The binder covered a surface of a phosphopantetheine-binding protein from Nocardia abscessus where a helix ran beside a loop and a short helical turn. Leucine, valine and methionine side chains lay there among scattered charged and polar groups. The binder was a 63-residue minibinder that faced this surface with two helices.

Target sequence: MKKRTECGVTAAADQNPGNKGVRMSRQLWTEPFEKILRNYLPFLSVDKKLTPEMNLADHGLDSMATVRLLLDLEDAFAVMIPDHLLSVNTFATPAGLWAVIDSLRDADAVQ

Starting binder sequence: SEEALREIVFETFRISFEEEKREMLEANAETGALTEKEIEFKPIILLRPALDAGLAAVEALFQ

This is the structural model for those sequences.
């Protein structure tokens, strides 16, 4: 009985230069993003991974910490988060927050 | 110090935030249309210009 399973994804994916180069990270976001975000998650142990679907409020992100976090991210990534994106959905999970930051970098929206 | 003045700006913001949140909760009590979390973000949007101005003033003092 063969027990081999293959992740049938092509190992030749490196031949597609159109990939966005996210290969450098094992996570969806950059290390500076994670370092800043962890400063505001006092209930997340330093030994635990920050997962994309993690509820940030459950790990200690309160309203004042949210304000400090948004200012730190705007400064670090040279972006301005517009008012319509200042919402519960944006700050619910790391993946959601990163998606907003990343999209604003692409838009060159620094003012 | 600059850090001390920044913390005063954030504390002033926190006091204003709690007052705006209380007022918004009172206004929402009749309708019940907004969740507590939705109410928490509206004061942030409202008060952000004053927060930004306060932090800029501190920065100008210590540049």

Nothing was measured: the structures were modelled, and every outcome came from comparing the computed interfaces. Each trial altered the working design, meaning the best so far, and was judged against it.

The first trial put proline in place of the binder's Glu3, which had no steady contact, and alanine in place of Lys37, which lay against the target's Val88. Predicted affinity increased, and both replacements were kept. Pro3 made no lasting contact, while Ala37 still touched Val88. A small nonpolar group may have suited that neighbor better than lysine, but the contacts did not reveal which replacement helped.

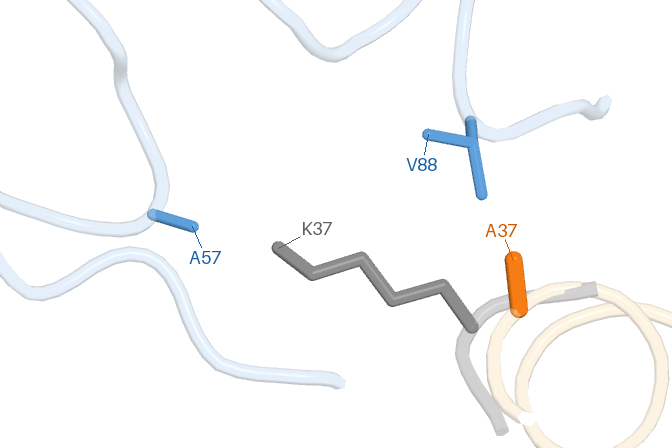
Alanine in place of Lys37 near the target's Ala57 and Val88, with the old side chain gray, the new one orange and target residues blue. These views use one predicted model apiece and draw its polar contacts as dashes; the text goes by what most predictions agree on, which may be fewer bonds.

Next came isoleucine in place of Ala37, beside the target's Val88, and valine in place of Phe41, whose ring lay among the target's Thr66, Leu86, Ser87, Val88 and Phe91. The result was a large predicted loss. Ile37 still met Val88, but Val41 reached only Leu86 and Ser87, and the binder's Arg6 came near the like-charged Arg68 of the target. Valine probably left much of the ring's pocket empty, although it was not tested alone.

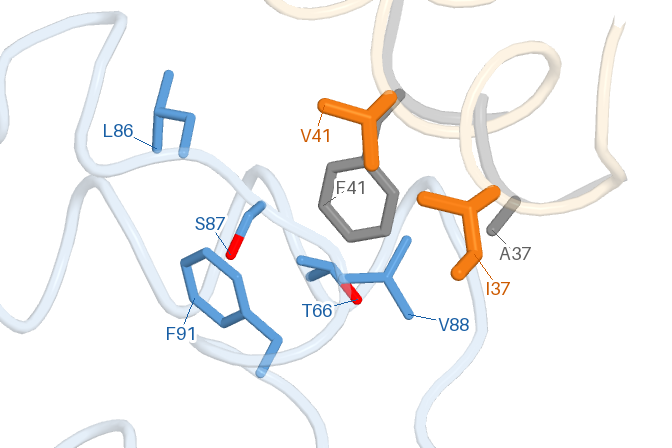
Valine in place of Phe41 and isoleucine in place of Ala37, with the target's Thr66, Leu86, Ser87, Val88 and Phe91.

Tyrosine in place of Phe13, which touched the target's Met64 and Val67, was paired with asparagine in place of Ile44, which also rested on Val67. Predicted affinity decreased sharply. Tyr13 kept both contacts, while Asn44 left Val67 and hydrogen-bonded to the backbone of the target's Ser63. Both replacements brought polar groups to a greasy patch, so either could have been costly.

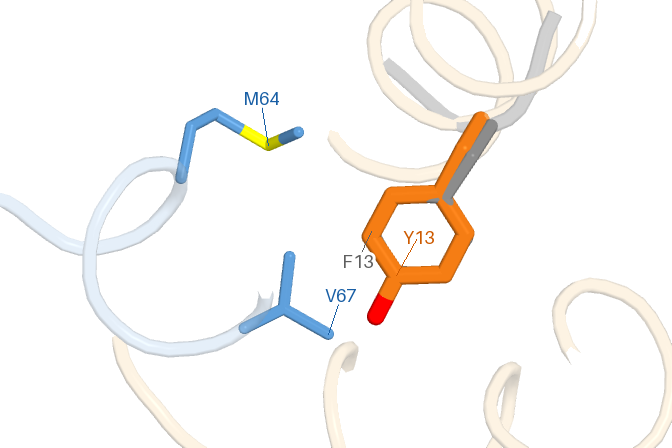
Tyrosine in place of Phe13, beside the target's Met64 and Val67.

The following trial placed tyrosine at Asp52, which only grazed the target's Leu71, and alanine at Gly54, which had no steady contact. The pair brought a predicted gain and entered the working design. Tyr52 lay against the target's Leu71 and Met80 and hydrogen-bonded to its Glu74. The binder's Arg48 added a salt bridge to the target's Asp83 and a contact with Leu86, and the binder's Leu55 reached Leu71. Tyrosine plausibly helped by covering nonpolar surface and removing a negative charge near Glu74. Ala54 touched nothing steadily but may have stiffened the helix.

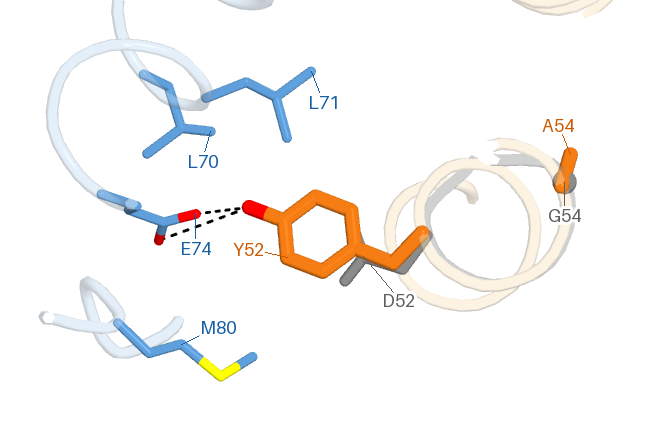
Tyrosine in place of Asp52 and alanine in place of Gly54, with the target's Leu70, Leu71, Glu74 and Met80.

Phenylalanine was then tried in place of Glu40, a hydrogen-bond partner of the target's Ser63. This single replacement caused a large predicted loss. The ring touched the target's Asp62 and Ser63 without that bond, and the binder's Phe41 lost contact with the target's Thr66. This polar edge apparently favored a hydrogen-bond acceptor over nonpolar bulk.

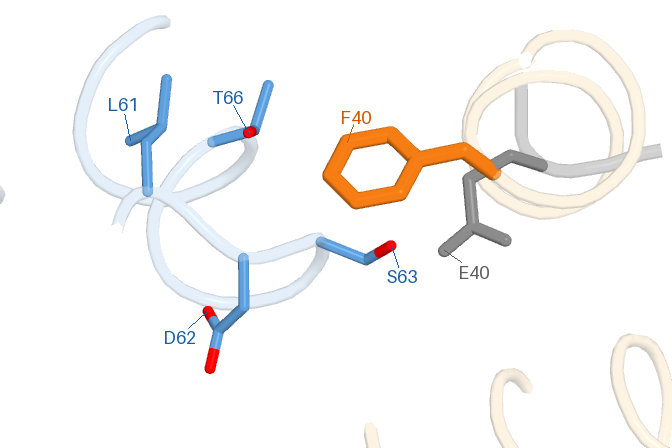
Phenylalanine in place of Glu40, near the target's Leu61, Asp62, Ser63 and Thr66.

Glutamine in place of the pocket-filling Phe41 was combined with glutamate in place of Leu55, which lay on the target's Leu71. Predicted affinity fell steeply. Gln41 retained only the target's Leu86, touching it and hydrogen-bonding to its backbone. Glu55 stayed against Leu71, now joined by the binder's Leu51. One hydrogen bond was probably poor compensation for a buried ring, and a charge against leucine may have added to the cost.

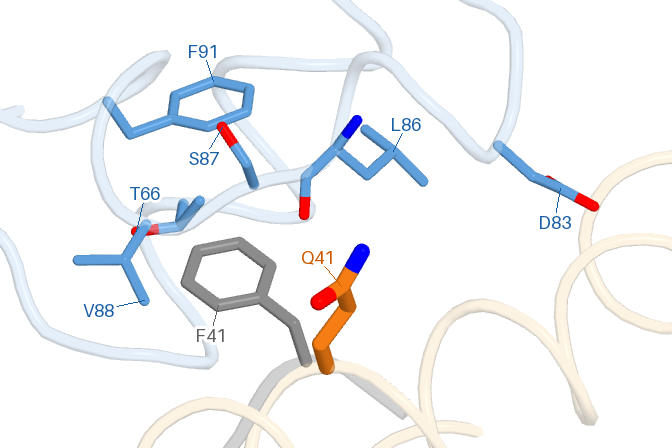
Glutamine in place of Phe41, with the target's Thr66, Asp83, Leu86, Ser87, Val88 and Phe91.

Another trial put leucine in place of Phe41, in the same pocket, and arginine in place of Ile44, over the target's Val67. The predicted loss was large. The complex could not be modelled with confidence, so no new contacts could be read. A long, charged side chain over valine was a plausible liability, as was losing the ring.

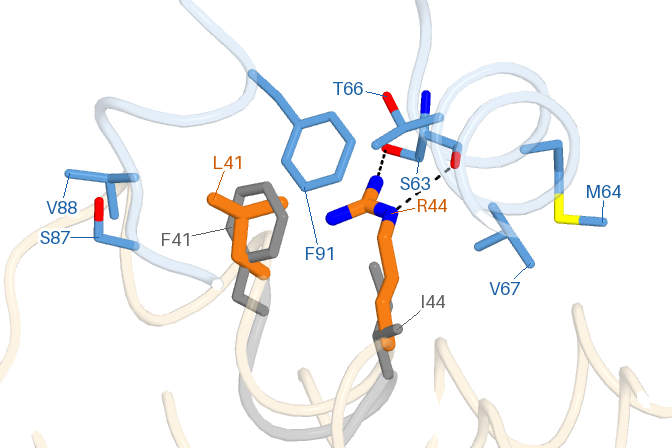
Leucine in place of Phe41 and arginine in place of Ile44, with target residues including Thr66, Val67, Val88 and Phe91.

Leucine in place of Phe41 was tried again, now with phenylalanine in place of Leu51, which lightly brushed the target's Val67 and Leu71. Predicted affinity decreased greatly, and the binder's placement was again uncertain. The shared Leu41 was the natural suspect, though each accompanying replacement could have done its own harm.

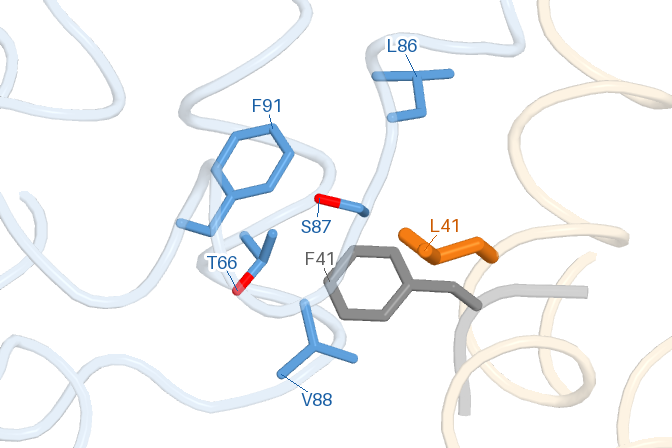
Leucine in place of Phe41, with the target's Thr66, Leu86, Ser87, Val88 and Phe91.

Valine in place of Phe10, which lay on the target's Arg68 and Leu71, came with glutamate in place of Tyr52, the partner of the target's Leu71, Met80 and Glu74. A large predicted loss followed. Val10 touched only Arg68, and Glu52 gave up the tyrosine's contacts while setting its negative charge near Glu74. The binder's Leu51 settled on Leu71, but this seemingly could not offset the repulsion and the missing rings.

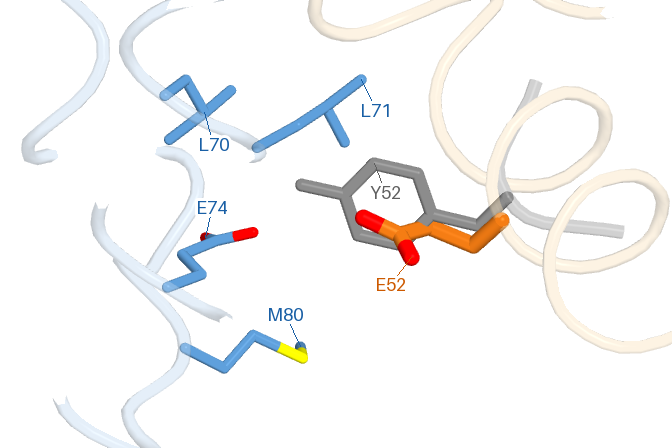
Glutamate in place of Tyr52, near the target's Leu70, Leu71, Glu74 and Met80.

Tryptophan in place of Phe41, within its pocket, was paired with isoleucine in place of Leu51, at the fringe of the target's Val67 and Leu71. Predicted affinity dropped sharply. Both newcomers touched the same residues as their predecessors, so the contacts did not explain the result. The larger ring may have fitted awkwardly, or the branched isoleucine may have strained the helix.

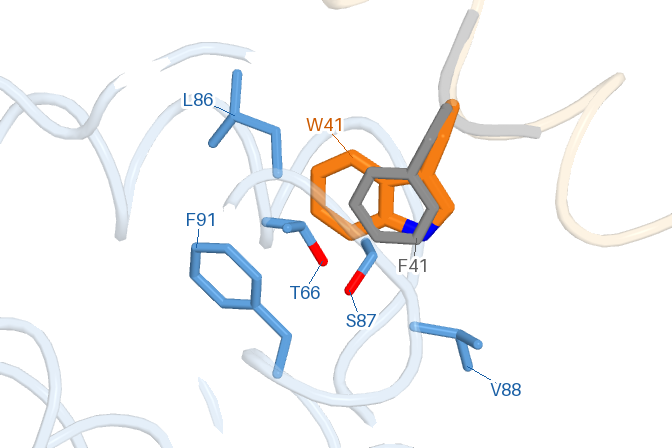
Tryptophan in place of Phe41, among the target's Thr66, Leu86, Ser87, Val88 and Phe91.

On the first helix, aspartate went in place of Glu7, which formed a salt bridge with the target's Arg68, and isoleucine in place of Phe13, on the target's Met64 and Val67. Together they produced a large predicted loss. Neither new residue held a steady contact, although the binder's Ile44 picked up the target's Thr66. Both shorter side chains probably fell short of their partners.

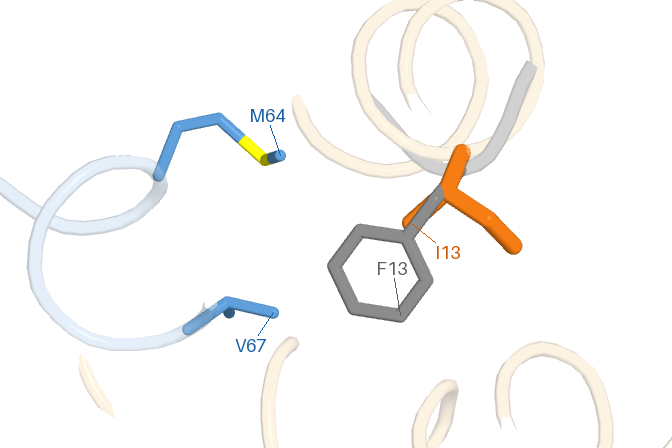
Isoleucine in place of Phe13, near the target's Met64 and Val67.

Aspartate in place of the salt-bridging Glu7 was also combined with leucine in place of Arg14, which leaned on the target's Met64. Predicted affinity again decreased steeply. Asp7 lacked a steady partner, and Leu14 touched the target's Met64 and Arg68. The binder's Arg6 and Glu11 formed salt bridges with the target's Asp75 and Arg68, respectively, and Phe13 moved from Met64 to Leu71. Meanwhile the binder's Phe10 lost Arg68, and its Phe17 lost the target's Ser63. The helix seemed to have shifted, with new ion pairs failing to repay the disturbed packing.

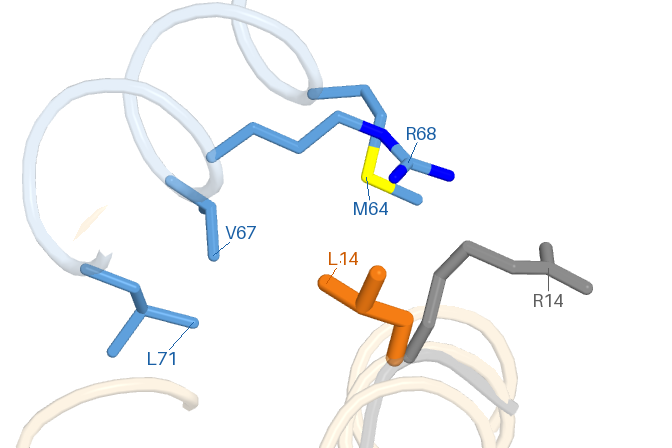
Leucine in place of Arg14, with the old binder laid onto the new pose, near the target's Met64, Val67, Arg68 and Leu71.

Leucine was next tested alone in place of Phe10, the ring on the target's Arg68 and Leu71. Predicted affinity was essentially unchanged, and the working design kept phenylalanine. Leu10 touched only Arg68, the binder's Phe17 lost the target's Met64, and its Arg6 approached the like-charged Arg68. A sizeable nonpolar group was apparently enough here, even without a ring.

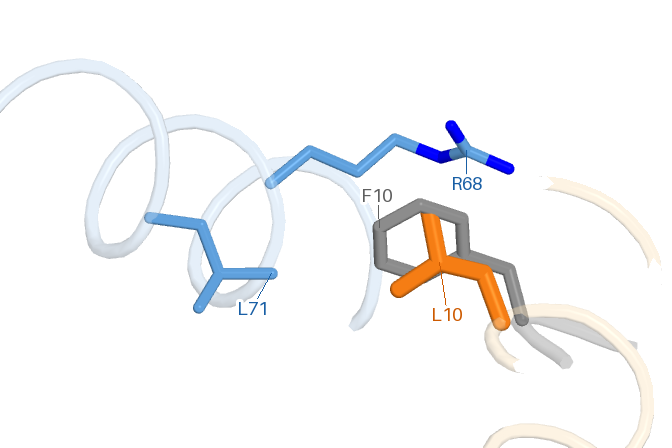
Leucine in place of Phe10, beside the target's Arg68 and Leu71.

Glutamate in place of the same Phe10 led to a large predicted loss. Glu10 formed a salt bridge with the target's Arg68, but the binder's Glu7 lost its own. The design thus swapped one ion pair for another while surrendering nonpolar cover, which likely explained why leucine was tolerated and glutamate was not.

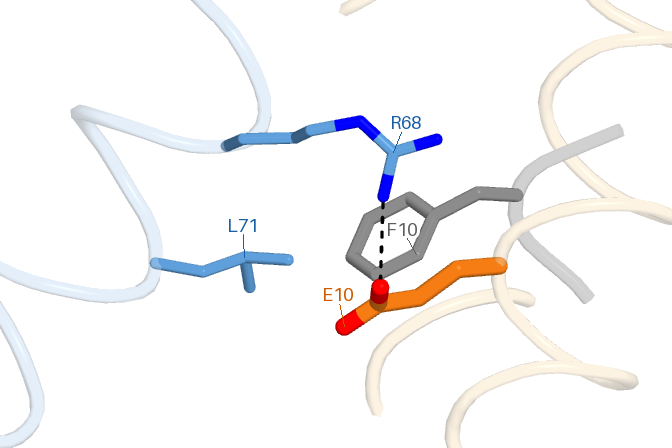
Glutamate in place of Phe10, beside the target's Arg68 and Leu71.

Valine was then put in place of Ile44, which rested on the target's Val67. Predicted affinity decreased greatly. Val44 still touched Val67, so the contacts offered no explanation. The missing carbon may have loosened a snug fit.

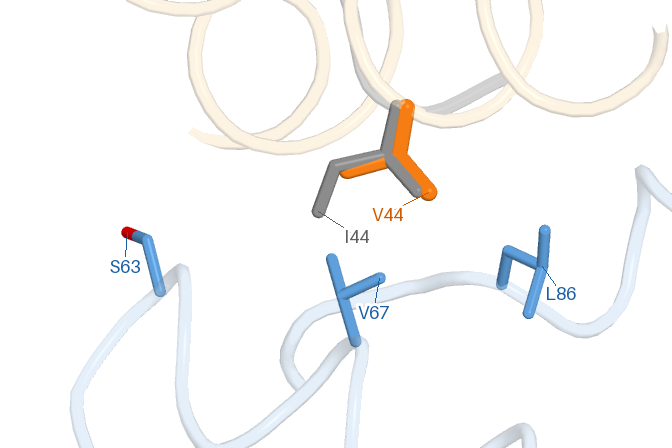
Valine in place of Ile44, with the target's Ser63, Val67 and Leu86.

Valine in place of Ile44 was repeated alongside valine in place of Tyr52, which met the target's Leu71, Met80 and Glu74. The predicted loss was large. Val44 now touched the target's Ser63 and Thr66 as well as Val67, but Val52 only skimmed Leu71, and the binder's Leu55 lost that residue. Val52 probably lacked the reach of tyrosine, though its share was unclear because Val44 had been so costly alone.

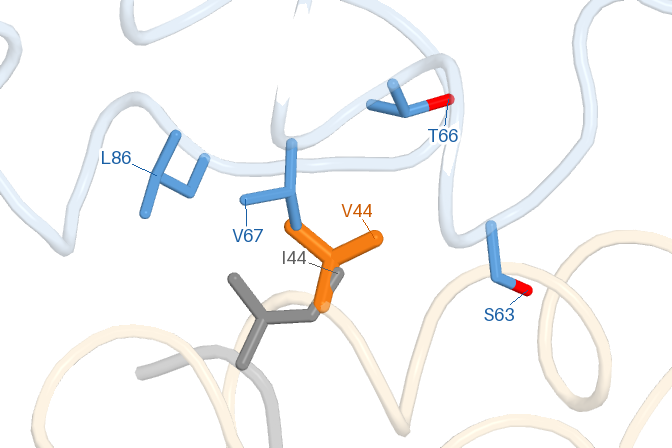
Valine in place of Ile44, with the target's Ser63, Thr66, Val67 and Leu86.

Histidine in place of Phe41 changed only the ring in the pocket. Predicted affinity decreased, though less severely than in the paired trials at this position. His41 retained the target's Ser87 and Val88 but lost Thr66, Leu86 and Phe91, while the binder's Glu40 packed against the target's Ser63. A smaller, more polar ring seemingly filled this mostly nonpolar site less well.

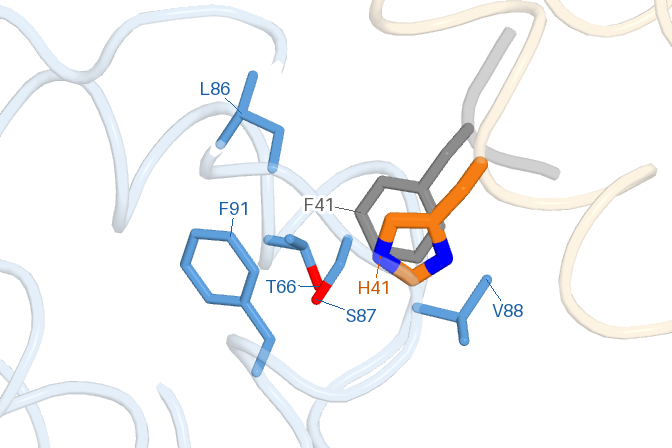
Histidine in place of Phe41, with the target's Thr66, Leu86, Ser87, Val88 and Phe91.

Valine was tried in place of Pro43, a residue of the second helix with no steady target contact. There was a predicted gain, and the replacement was carried forward. Val43 made no lasting contact either, and the binder's Ala37 lost touch with the target's Val88. Proline cannot donate a backbone hydrogen bond, so its removal may have steadied the helix bearing Phe41 and Ile44.

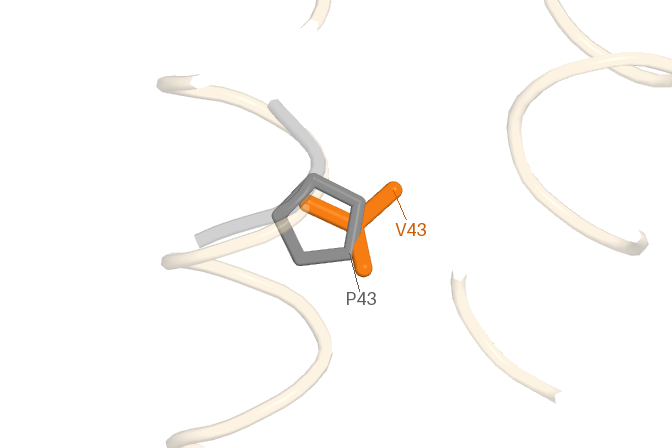
Valine in place of Pro43, with no target residue close enough to be drawn.

Leucine in place of Phe13, on the target's Met64 and Val67, was combined with tryptophan in place of Tyr52, at the target's Leu71, Met80 and Glu74. Predicted affinity decreased. Leu13 kept both neighbors, whereas Trp52 had no steady contact. Losing the tyrosine's packing and hydrogen bond was the likelier cause, although the replacements were not separated.

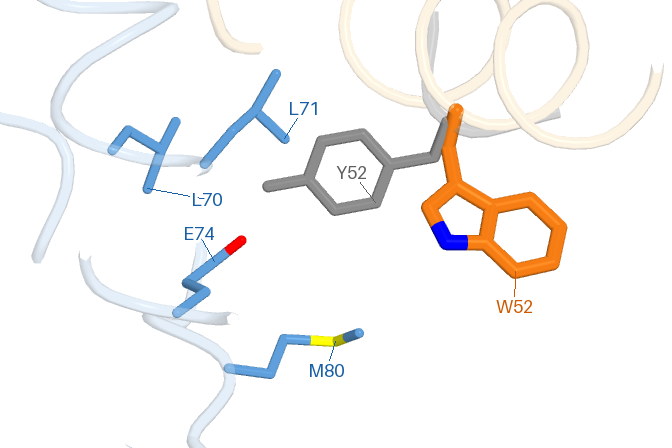
Tryptophan in place of Tyr52, near the target's Leu70, Leu71, Glu74 and Met80.

The best design overall carried Pro3, Ala37, Val43, Tyr52 and Ala54. Its interface was modelled with confidence, and it showed a large predicted gain over the start.

Final binder sequence: SEPALREIVFETFRISFEEEKREMLEANAETGALTEAEIEFKVIILLRPALYAALAAVEALFQ

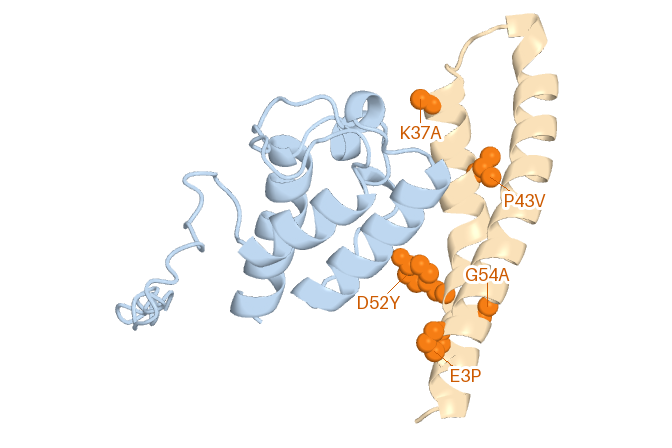
The whole final complex, with the target pale blue, the binder pale orange and the side chains that differ from the start as orange spheres.

Taken together, the predictions favored a closely fitted nonpolar core on the binder: phenylalanine at 41, in the pocket between the target's Thr66, Leu86, Ser87, Val88 and Phe91, and isoleucine at 44, over its Val67. Along the target's Met64, Val67, Arg68 and Leu71, they favored phenylalanine or leucine at binder position 10 and, on evidence from paired replacements only, phenylalanine at 13. The binder's Arg14, Phe17, Ile45 and Leu55 supplied further packing.

Around that core, the favored design had polar groups long enough to reach their partners: Glu7 for the target's Arg68, Glu40 for its Ser63, and Arg48 for its Glu74, Asp83 and Ile81 backbone. At binder position 52, tyrosine offered both a ring for the target's Leu71 and Met80 and a hydroxyl for Glu74. The predictions disfavored shrinking the core side chains, trading nonpolar cover for polar or charged groups, placing an acid near the target's Glu74, and keeping proline at position 43 of the binder's second helix.